Substitutions in a minibinder against dethiobiotin synthetase BioD

The starting design is a 76-residue minibinder that lays a loop and one face of its sheet against BioD, the ATP-dependent dethiobiotin synthetase from Bacteroidota. All structures and binding effects here are computed and would need confirming by experiment.

Target sequence: MEKIFVTGIGTGIGKTFVSAIIAKALNADYWKPIQAGFEDGTDSEWVSRWLKESGSVIHPEVYRLTKPASPHIAAREEGITIDIQHIRQRIPNINRTLLIEGAGGLLVPLNNTTFVADLIKALDAKVILVSRNYLGSINHSLLTARVCRELQIPVIGWVFNDQYLDYEDEIVQWSNFPRIASIPYSDNVNGTFINSQAAAISKQLKELL

Starting binder sequence: MIDVDELLKPDPDHPGVTSNALYLEKDGERYVVWVYYSALKKAYILVILNNGESVEVEFDKYDAALVREIIEEVIR

Predicted starting complex, target first:
Amino acid sequence: MEKIFVTGIGTGIGKTFVSAIIAKALNADYWKPIQAGFEDGTDSEWVSRWLKESGSVIHPEVYRLTKPASPHIAAREEGITIDIQHIRQRIPNINRTLLIEGAGGLLVPLNNTTFVADLIKALDAKVILVSRNYLGSINHSLLTARVCRELQIPVIGWVFNDQYLDYEDEIVQWSNFPRIASIPYSDNVNGTFINSQAAAISKQLKELL
Amino acid sequence: MIDVDELLKPDPDHPGVTSNALYLEKDGERYVVWVYYSALKKAYILVILNNGESVEVEFDKYDAALVREIIEEVIR
């Protein structure tokens, strides 16, 4: 079973949307083990709707936390501690690729002693890095890449959301991680758009696996 | 008969920690079923997910026979 973990340069960069595209492109199942905050629905619910006519199974979270905060804070508010070995034991038992969506970026704390990066290693997953264009995003992209190299996290490559202009090539060059895809902006994200982007990126994505 | 004893009973003192999932198939349809205790609703929540749509049922007291009955009714 191939395990692919989607993380990124920060929060609010479209990881869930990109995860749905990748899951569709790979005919993968989807799993978001930690959800913090779901007033507007969980990420799994959005992916389930976007992939509703696919063969992909959307697997339940391990932690569904009410507060929209860093996972360790949200867990603390409910009197629990996130345990990455408990998450590891709950990996879906499947014969398909599993696309795993993270929570924030690599150094987001899960508890007093562990970060998202530790969960990635515990799950024995390869990483796809999501970047989005905003003031400072080049720096955040390069910081993320440096953390991956320092921690020896295997990286498949970048997915750029909202299509960077010339900066994508520079991030690819400076990070020395390849471009998987550049996803154009859409103000109407739906299953049709997901399917079209999945078709567009499928060949490059599969070549880099 | 659906074996709901495989579901880890939710603990109200640890809200948000989900049960393990049941994976069911009926008439070519696939369902994913789990339970948890919602701190927000102060209730147990049974979730049944099928093909992009979920059914959520709240109940005040956890009862495995009730959970089985609800699942059977929804997937029928």
């Amino acid at each position: 079973m191939e395990k692919i973990f989607v993380t990124g340069i920060g929060t609010g960069i479209g990881k869930t949307f990109v995860s749905a595209i990748i899951a569709k492109a790979l005919n993968a199942d989807y799993w978001k083990p930690i959800q913090a905050g779901f007033e507007d629905g969980t990420d799994s619910e959005w992916v389930s709707r976007w992939l509703k006519e696919s063969g992909s199974v959307i697997h339940p979270e391990v932690y569904r936390l009410t507060k929209p905060a860093s996972p360790h804070i949200a867990a603390r508010e409910e009197g629990i501690t996130i345990d990455i070995q408990h998450i590891r034991q709950r990996i879906p038992n499947i014969n398909r690729t599993l696309l795993i969506e993270g929570a924030g970026g690599l150094l987001v704390p899960l508890n007093n002693t562990t970060f998202v990066a530790d969960l990635i290693k515990a799950l024995d997953a390869k990483v796809i890095l999501v970047s989005r264009n905003y003031l400072g995003s080049i720096n955040h992209s390069l910081l993320t890449a440096r953390v991956c190299r320092e921690l020896q996290i295997p990286v498949i490559g970048w997915v750029f959301n909202d299509q960077y202009l010339d900066y994508e090539d520079e991030i690819v060059q400076w990070s020395n991680f390849p471009r998987i895809a550049s996803i154009p902006y859409s103000d109407n994200v739906n299953g049709t758009f997901i399917n079209s982007q999945a078709a567009a990126i499928s060949k490059q994505l599969k070549e880099l696996l | 008969m659906i074996d709901v004893d495989e579901l880890l009973k939710p603990d109200p003192d640890h809200p948000g920690v989900t049960s393990n999932a049941l994976y069911l198939e009926k008439d070519g349809e696939r369902y994913v079923v789990w339970v948890y205790y919602s701190a927000l609703k102060k209730a147990y929540i049974l979730v049944i997910l099928n093909n992009g749509e979920s059914v959520e049922v709240e109940f005040d007291k956890y009862d495995a026979a009730l959970v089985r009955e609800i699942i059977e009714e929804v997937i029928r």

In the binder's loop, Gly16 and Thr18 pair backbone to backbone with target Arg64 and Val62, respectively, while Thr18 and Ser19 hydrogen bond to target Arg90. Binder Ala21, Val32 and Trp34 gather around target Pro60, and binder Tyr23 lies against target Val57 and His59. Further along, binder Leu49, Asn51 and Gly52 meet target Ile58, Lys52 and Ser48.

1. Binder Tyr36, in the second strand, goes to Arg. The tyrosine rests against target Arg64. With this substitution, predicted binding comes out far weaker than for the baseline, which is the starting design. The variant has no reliably placed complex, so there are no new contacts to inspect. A plausible reason is that a ring suited to lying along an arginine has become a positive charge that repels it.

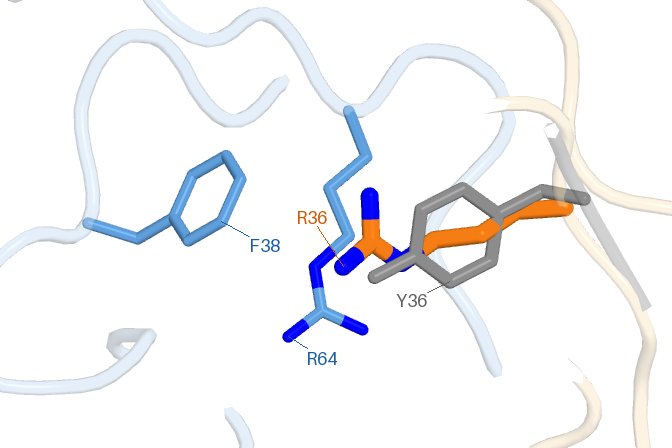
Binder Tyr36 to Arg beside target Phe38 and Arg64, with the old side chain gray, the new one orange and target residues blue. The close-ups each come from a single predicted structure, whose polar contacts are dashed; only those that persist from model to model count as bonds in the text.

2. Binder Thr18 goes to Gln. This loop threonine hydrogen bonds to target Arg90 and the backbone of Glu61 and Val62, and sits against Val62 and Arg64. Modelled binding after the substitution is much worse than the baseline's. No dependable binding arrangement emerges. Glutamine is also polar, but its amide probably reaches too far to replace a hydroxyl held close to the main chain.

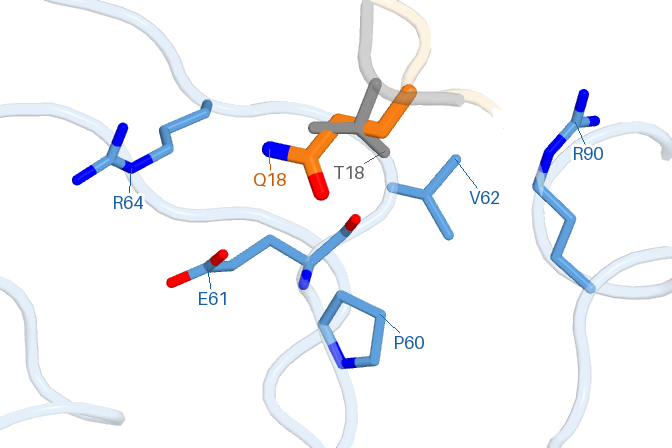
Binder Thr18 to Gln, with target Pro60, Glu61, Val62, Arg64 and Arg90.

3. Binder Tyr23, in the first strand, goes to Leu. The tyrosine contacts target Val57 and His59 and hydrogen bonds to the histidine. The substitution appears strongly detrimental to predicted binding. Where the binder sits becomes uncertain. Leucine offers neither a flat ring nor a hydroxyl, which suggests that hydrophobicity alone is not enough here.

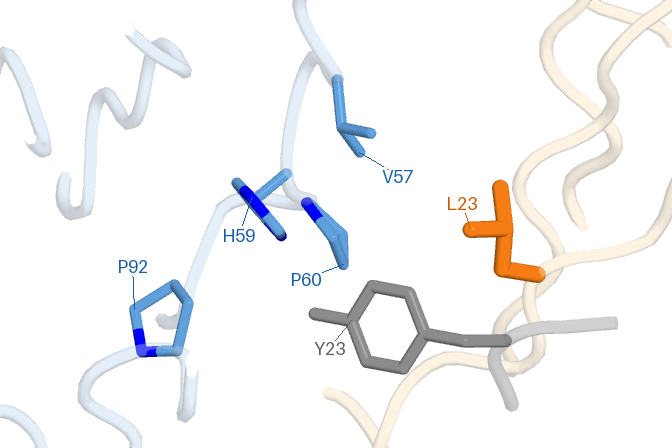
Binder Tyr23 to Leu, with target Val57, His59, Pro60 and Pro92.

4. Binder Thr18 goes to Lys, replacing the hydroxyl that bonds to the target backbone at Glu61 and Val62. For this variant, the computed affinity declines sharply. The binder cannot be positioned with confidence. As with glutamine, a long side chain probably fits poorly where the backbones meet, and a positive charge near target Arg64 and Arg90 may add to the cost.

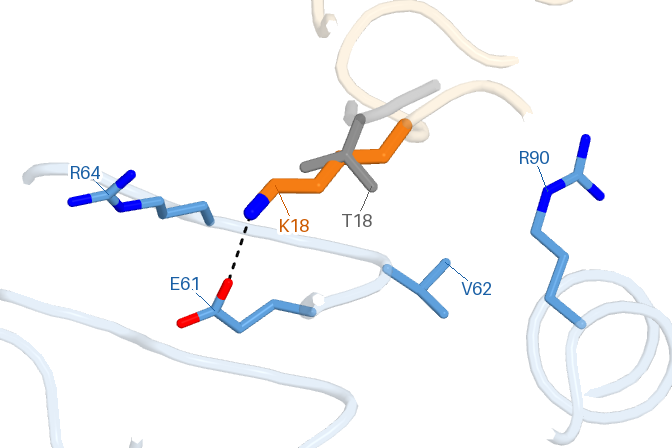
Binder Thr18 to Lys, with target Glu61, Val62, Arg64 and Arg90.

5. Binder Tyr23 goes to Glu, removing the ring that lies on target Val57 and His59. The predicted verdict is greatly reduced binding. There is no trustworthy complex to examine. Glutamate could in principle hydrogen bond to histidine, so this result and the leucine one together suggest that the site needs tyrosine's combination of shape and polarity.

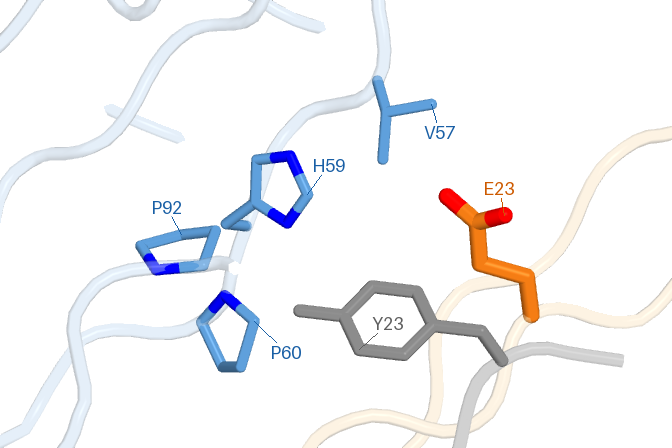
Binder Tyr23 to Glu, with target Val57, His59, Pro60 and Pro92.

6. Binder Glu56, in the fourth strand, goes to Lys. The glutamate sits near another negative charge, target Glu45. With lysine there, modelled binding comes out weaker than for the baseline. Yet Lys56 forms a salt bridge with Glu45, binder Tyr36 gains a hydrogen bond to target Arg64, and binder Asn51 gains one to the backbone of target Glu53. These contacts look favorable and do not explain the decline.

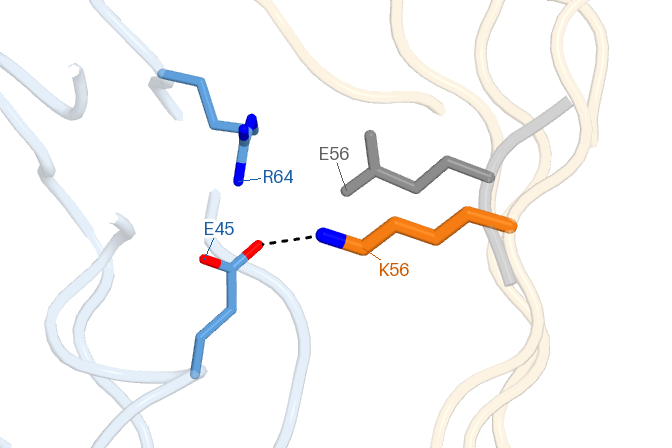
Binder Glu56 to Lys, with target Glu45 and Arg64.

7. This variant combines binder Leu49 to Tyr and Glu53 to Pro. Leu49, in the third strand, touches target Ile58, while binder Glu53, in the fourth, has no consistent partner. Expected binding after both substitutions is about on par with the baseline's, and neither is kept. Tyr49 reaches target Val57 as well as Ile58, and Pro53 makes no lasting contact. Both changes may be tolerated, or their effects may cancel.

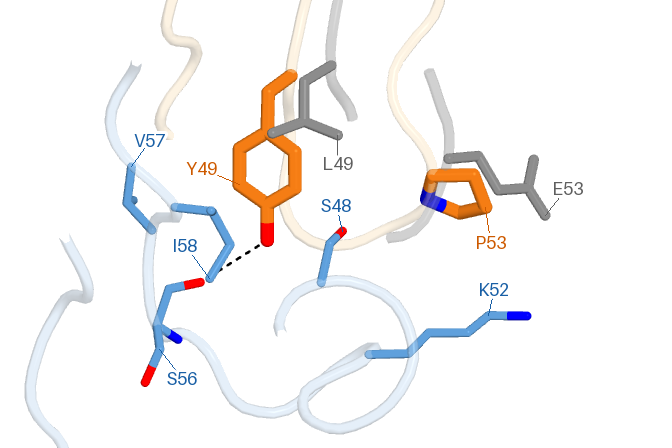
Binder Leu49 to Tyr and Glu53 to Pro, with target Ser48, Lys52, Ser56, Val57 and Ile58.

8. Binder Leu66, in the second helix and clear of the target, goes to Lys. The substitution appears beneficial to predicted binding, and this variant becomes the baseline. Lys66 is also clear of the target, but binder Asn51 now hydrogen bonds to the backbone and side chain of target Glu53. The effect is presumably indirect, perhaps through overall charge or a small shift in how the binder sits.

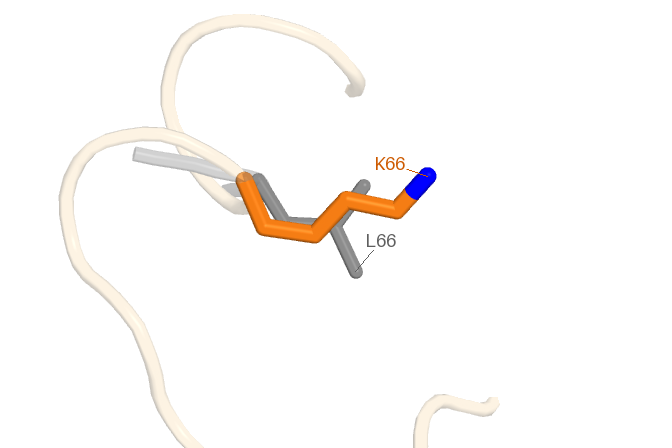
Binder Leu66 to Lys, with no target residue near enough to be drawn.

9. Binder Glu6 goes to Lys and Val32 to Thr. Glu6, in the first helix, has no regular target contact, while Val32, in the second strand, rests on target Pro60. For this variant, the computed affinity declines. Thr32 still meets Pro60 and Lys6 finds no partner, but binder Asn20 loses a hydrogen bond that it makes to target Arg90 in the baseline. A hydroxyl may suit the nonpolar proline ring less than a methyl does, though neither substitution is tested alone.

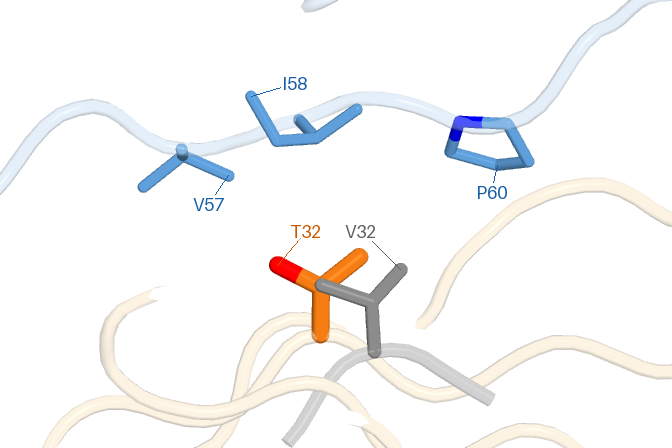
Binder Val32 to Thr, with target Val57, Ile58 and Pro60.

10. In the binder's loop, Val17 goes to Leu and Ser19 to Asp. In the baseline, Val17 touches target Tyr63 and Ile80, and the Ser19 backbone bonds to target Arg90. The modelled verdict is greatly reduced binding. Leu17 contacts target Val62 and Tyr63, and Asp19 forms a salt bridge with Arg90. However, the binder's Thr18 side chain loses its bonds to Arg90 and the Val62 backbone, and its Asn20 also lets go of Arg90. The new charge pair seems a poor trade for that network.

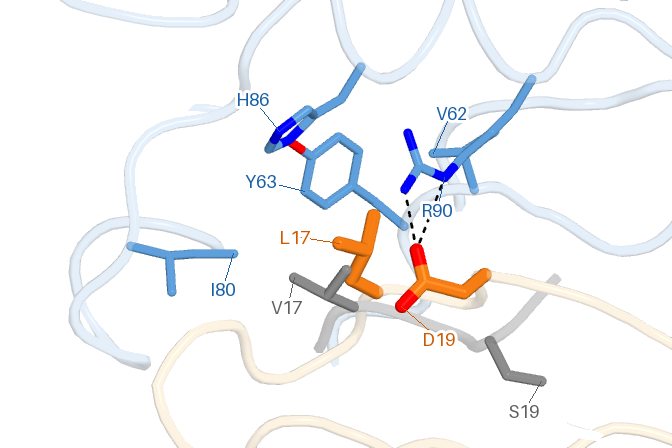
Binder Val17 to Leu and Ser19 to Asp, with target Val62, Tyr63, Ile80, His86 and Arg90.

11. Binder Asn20, a loop residue hydrogen bonded to target Arg90, goes to Arg. With this substitution, predicted binding comes out weaker than for the baseline. Arg20 only grazes Arg90. Binder Asn51 also loses its bonds to target Glu53, and the baseline's salt bridge between binder Glu53 and target Lys52 disappears. Replacing a neutral partner of Arg90 with a like charge is the likely problem.

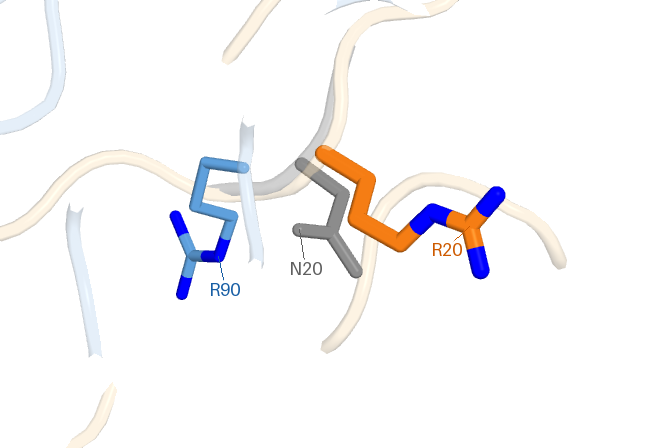
Binder Asn20 to Arg, with target Arg90.

12. Binder Ser19 goes to Gly and Ala43 to Ser. Ser19 bonds through its backbone to target Arg90, while Ala43, in the third strand, has no persistent target contact. Computed binding after the pair is far worse than the baseline's. Gly19 hardly reaches Arg90, Ser43 remains unengaged, and binder Thr18 and Asn20 lose the same bonds as in variant 10. Both variants replace Ser19, hinting that serine helps shape the loop, although each carries a second substitution.

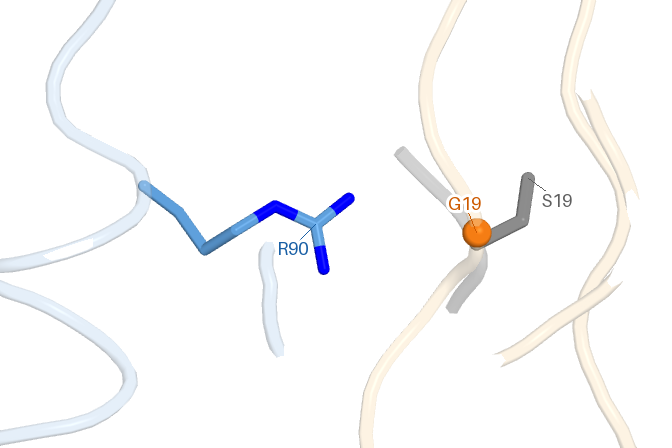
Binder Ser19 to Gly, with target Arg90.

13. Binder Pro15, a loop residue that just brushes target Glu78, goes to His. This appears highly detrimental to modelled binding. His15 bonds to the Glu78 backbone, and binder Arg30 and Gly52 gain hydrogen bonds too, but the links from binder Asn51 to target Glu53 and from binder Glu53 to target Lys52 are lost. Proline's rigidity may help set the loop, and through it the seating of the whole binder.

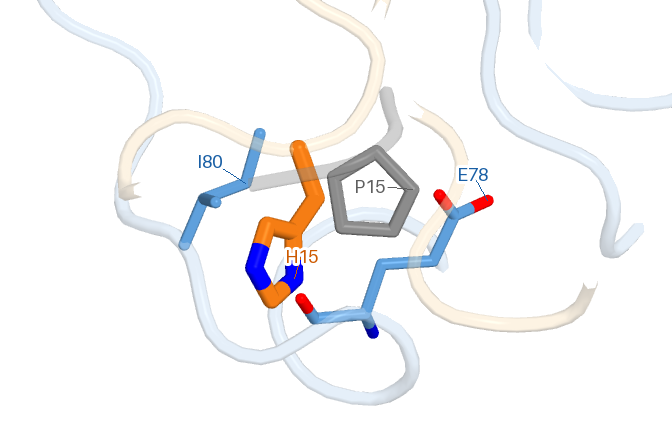
Binder Pro15 to His, with target Glu78 and Ile80.

14. In the binder's second strand, Arg30 and Trp34 both go to Tyr. Arg30 touches target Gly55 and bonds to its backbone, while Trp34 lies on target Pro60. For this variant, the predicted affinity improves, and both substitutions join the baseline. Tyr30 rests against target Val57. Tyr34 keeps the Pro60 contact, leans on target Arg64, and hydrogen bonds to target Glu61 and Arg64. Tyrosine plausibly suits a nonpolar patch with charged neighbors, but the gain cannot be assigned to either substitution alone.

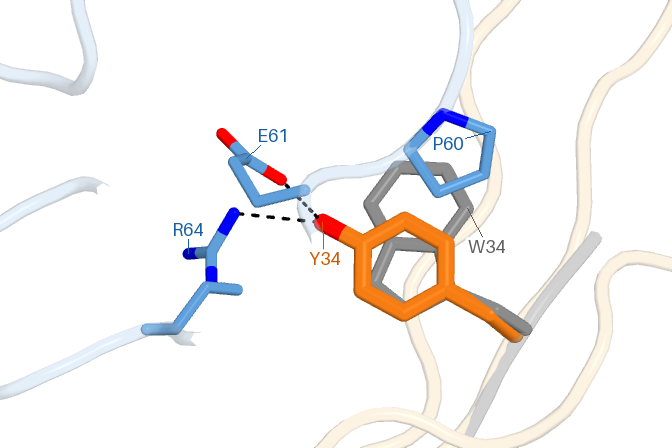
Binder Trp34 to Tyr, with target Pro60, Glu61 and Arg64.

15. Binder Val35, a second-strand residue that does not engage the target, goes to Thr. The computed verdict is improved binding, so this substitution is carried forward in the baseline. Thr35 does not engage the target either, and binder Leu49 loses a contact with target Ser48. The contacts offer no explanation for the gain.

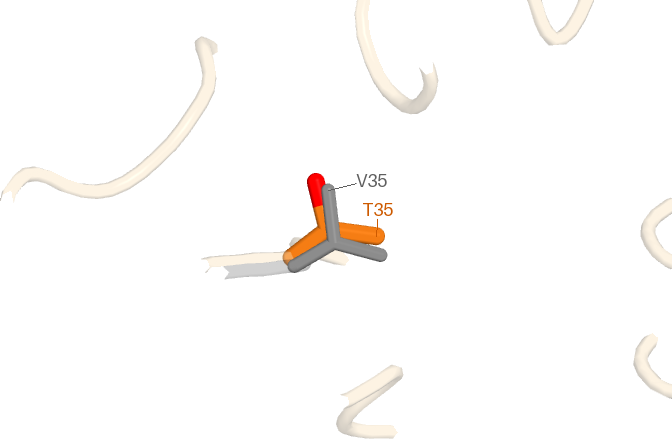
Binder Val35 to Thr, with no target residue close enough to be shown.

16. Binder Gly16 goes to Asp and Gly52 to Asn. These loop glycines make backbone hydrogen bonds to target Arg64 and Ser48, respectively. With both replaced, expected binding comes out far weaker than for the baseline. Asp16 keeps the backbone pairing but brings its charge against target Glu78. Asn52 lacks the Ser48 bond and only skims target Lys52, while binder Pro15 parts from Glu78 and binder Asn51 from target Glu53. Charge repulsion, lost backbone freedom or both could be responsible.

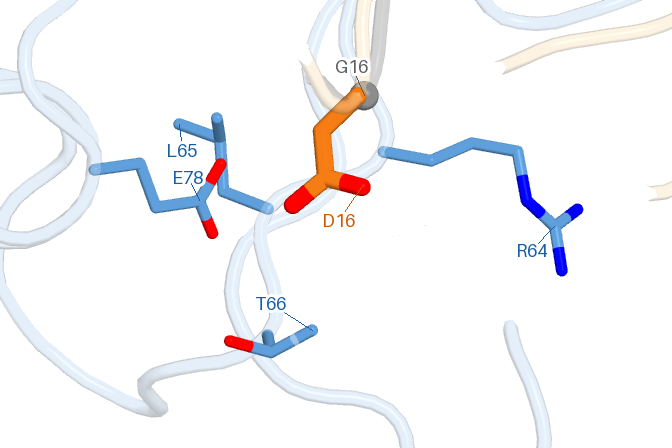
Binder Gly16 to Asp, with target Arg64, Leu65, Thr66 and Glu78.

17. Binder Val32, which rests on target Pro60, goes to Met. Predicted binding after this substitution is much worse than the baseline's. Met32 touches target His59 as well as Pro60, and contacts appear with target Glu45 and Arg49. Meanwhile, binder Thr18 comes away from target Arg64 and binder Asn51 loses its bonds to target Glu53. The longer side chain probably shifts the sheet; together with variant 9, this suggests a site for something both compact and nonpolar.

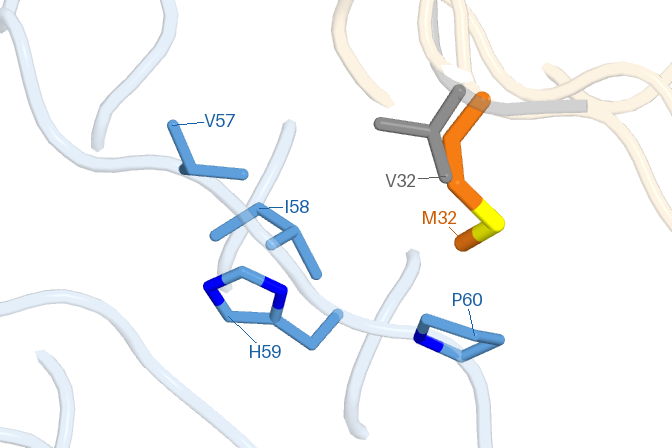
Binder Val32 to Met, with target Val57, Ile58, His59 and Pro60.

The best design overall is variant 15, which carries Leu66 to Lys, Arg30 to Tyr, Trp34 to Tyr and Val35 to Thr. It is predicted to bind far better than the starting design, and its interface is modelled with confidence.

Final binder sequence: MIDVDELLKPDPDHPGVTSNALYLEKDGEYYVVYTYYSALKKAYILVILNNGESVEVEFDKYDAAKVREIIEEVIR

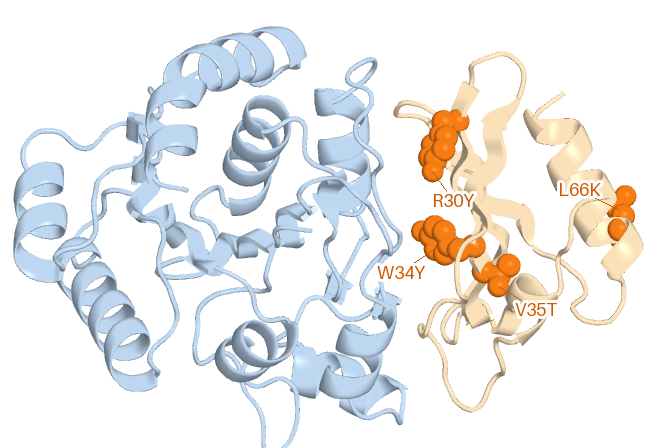
The whole final complex, with the target pale blue, the binder pale orange and the side chains that differ from the start as orange spheres.

For this target, the predictions favor a binder loop that pairs with the target backbone at Val62 and Arg64 and offers neutral hydrogen bonding partners to Arg90. That means a short, hydroxyl-bearing Thr18, supported by Pro15 and Asn20 and probably by Gly16 and Ser19. On the binder's sheet, they favor aromatic Tyr23 against target His59, Tyr36 against target Arg64, and compact, nonpolar Val32 on target Pro60. Binder Tyr30 and Tyr34 are favored as a pair, covering target Val57 and Pro60, with Tyr34 also bonding to Arg64. Binder Lys66 and Thr35 help without touching the target.

The predictions disfavor long side chains at binder positions 18 and 32, loss of the tyrosine at 23, and positive charges facing target Arg64 or Arg90. They also argue against judging a substitution by one attractive new contact, since variants that gain a salt bridge can still have weaker predicted binding.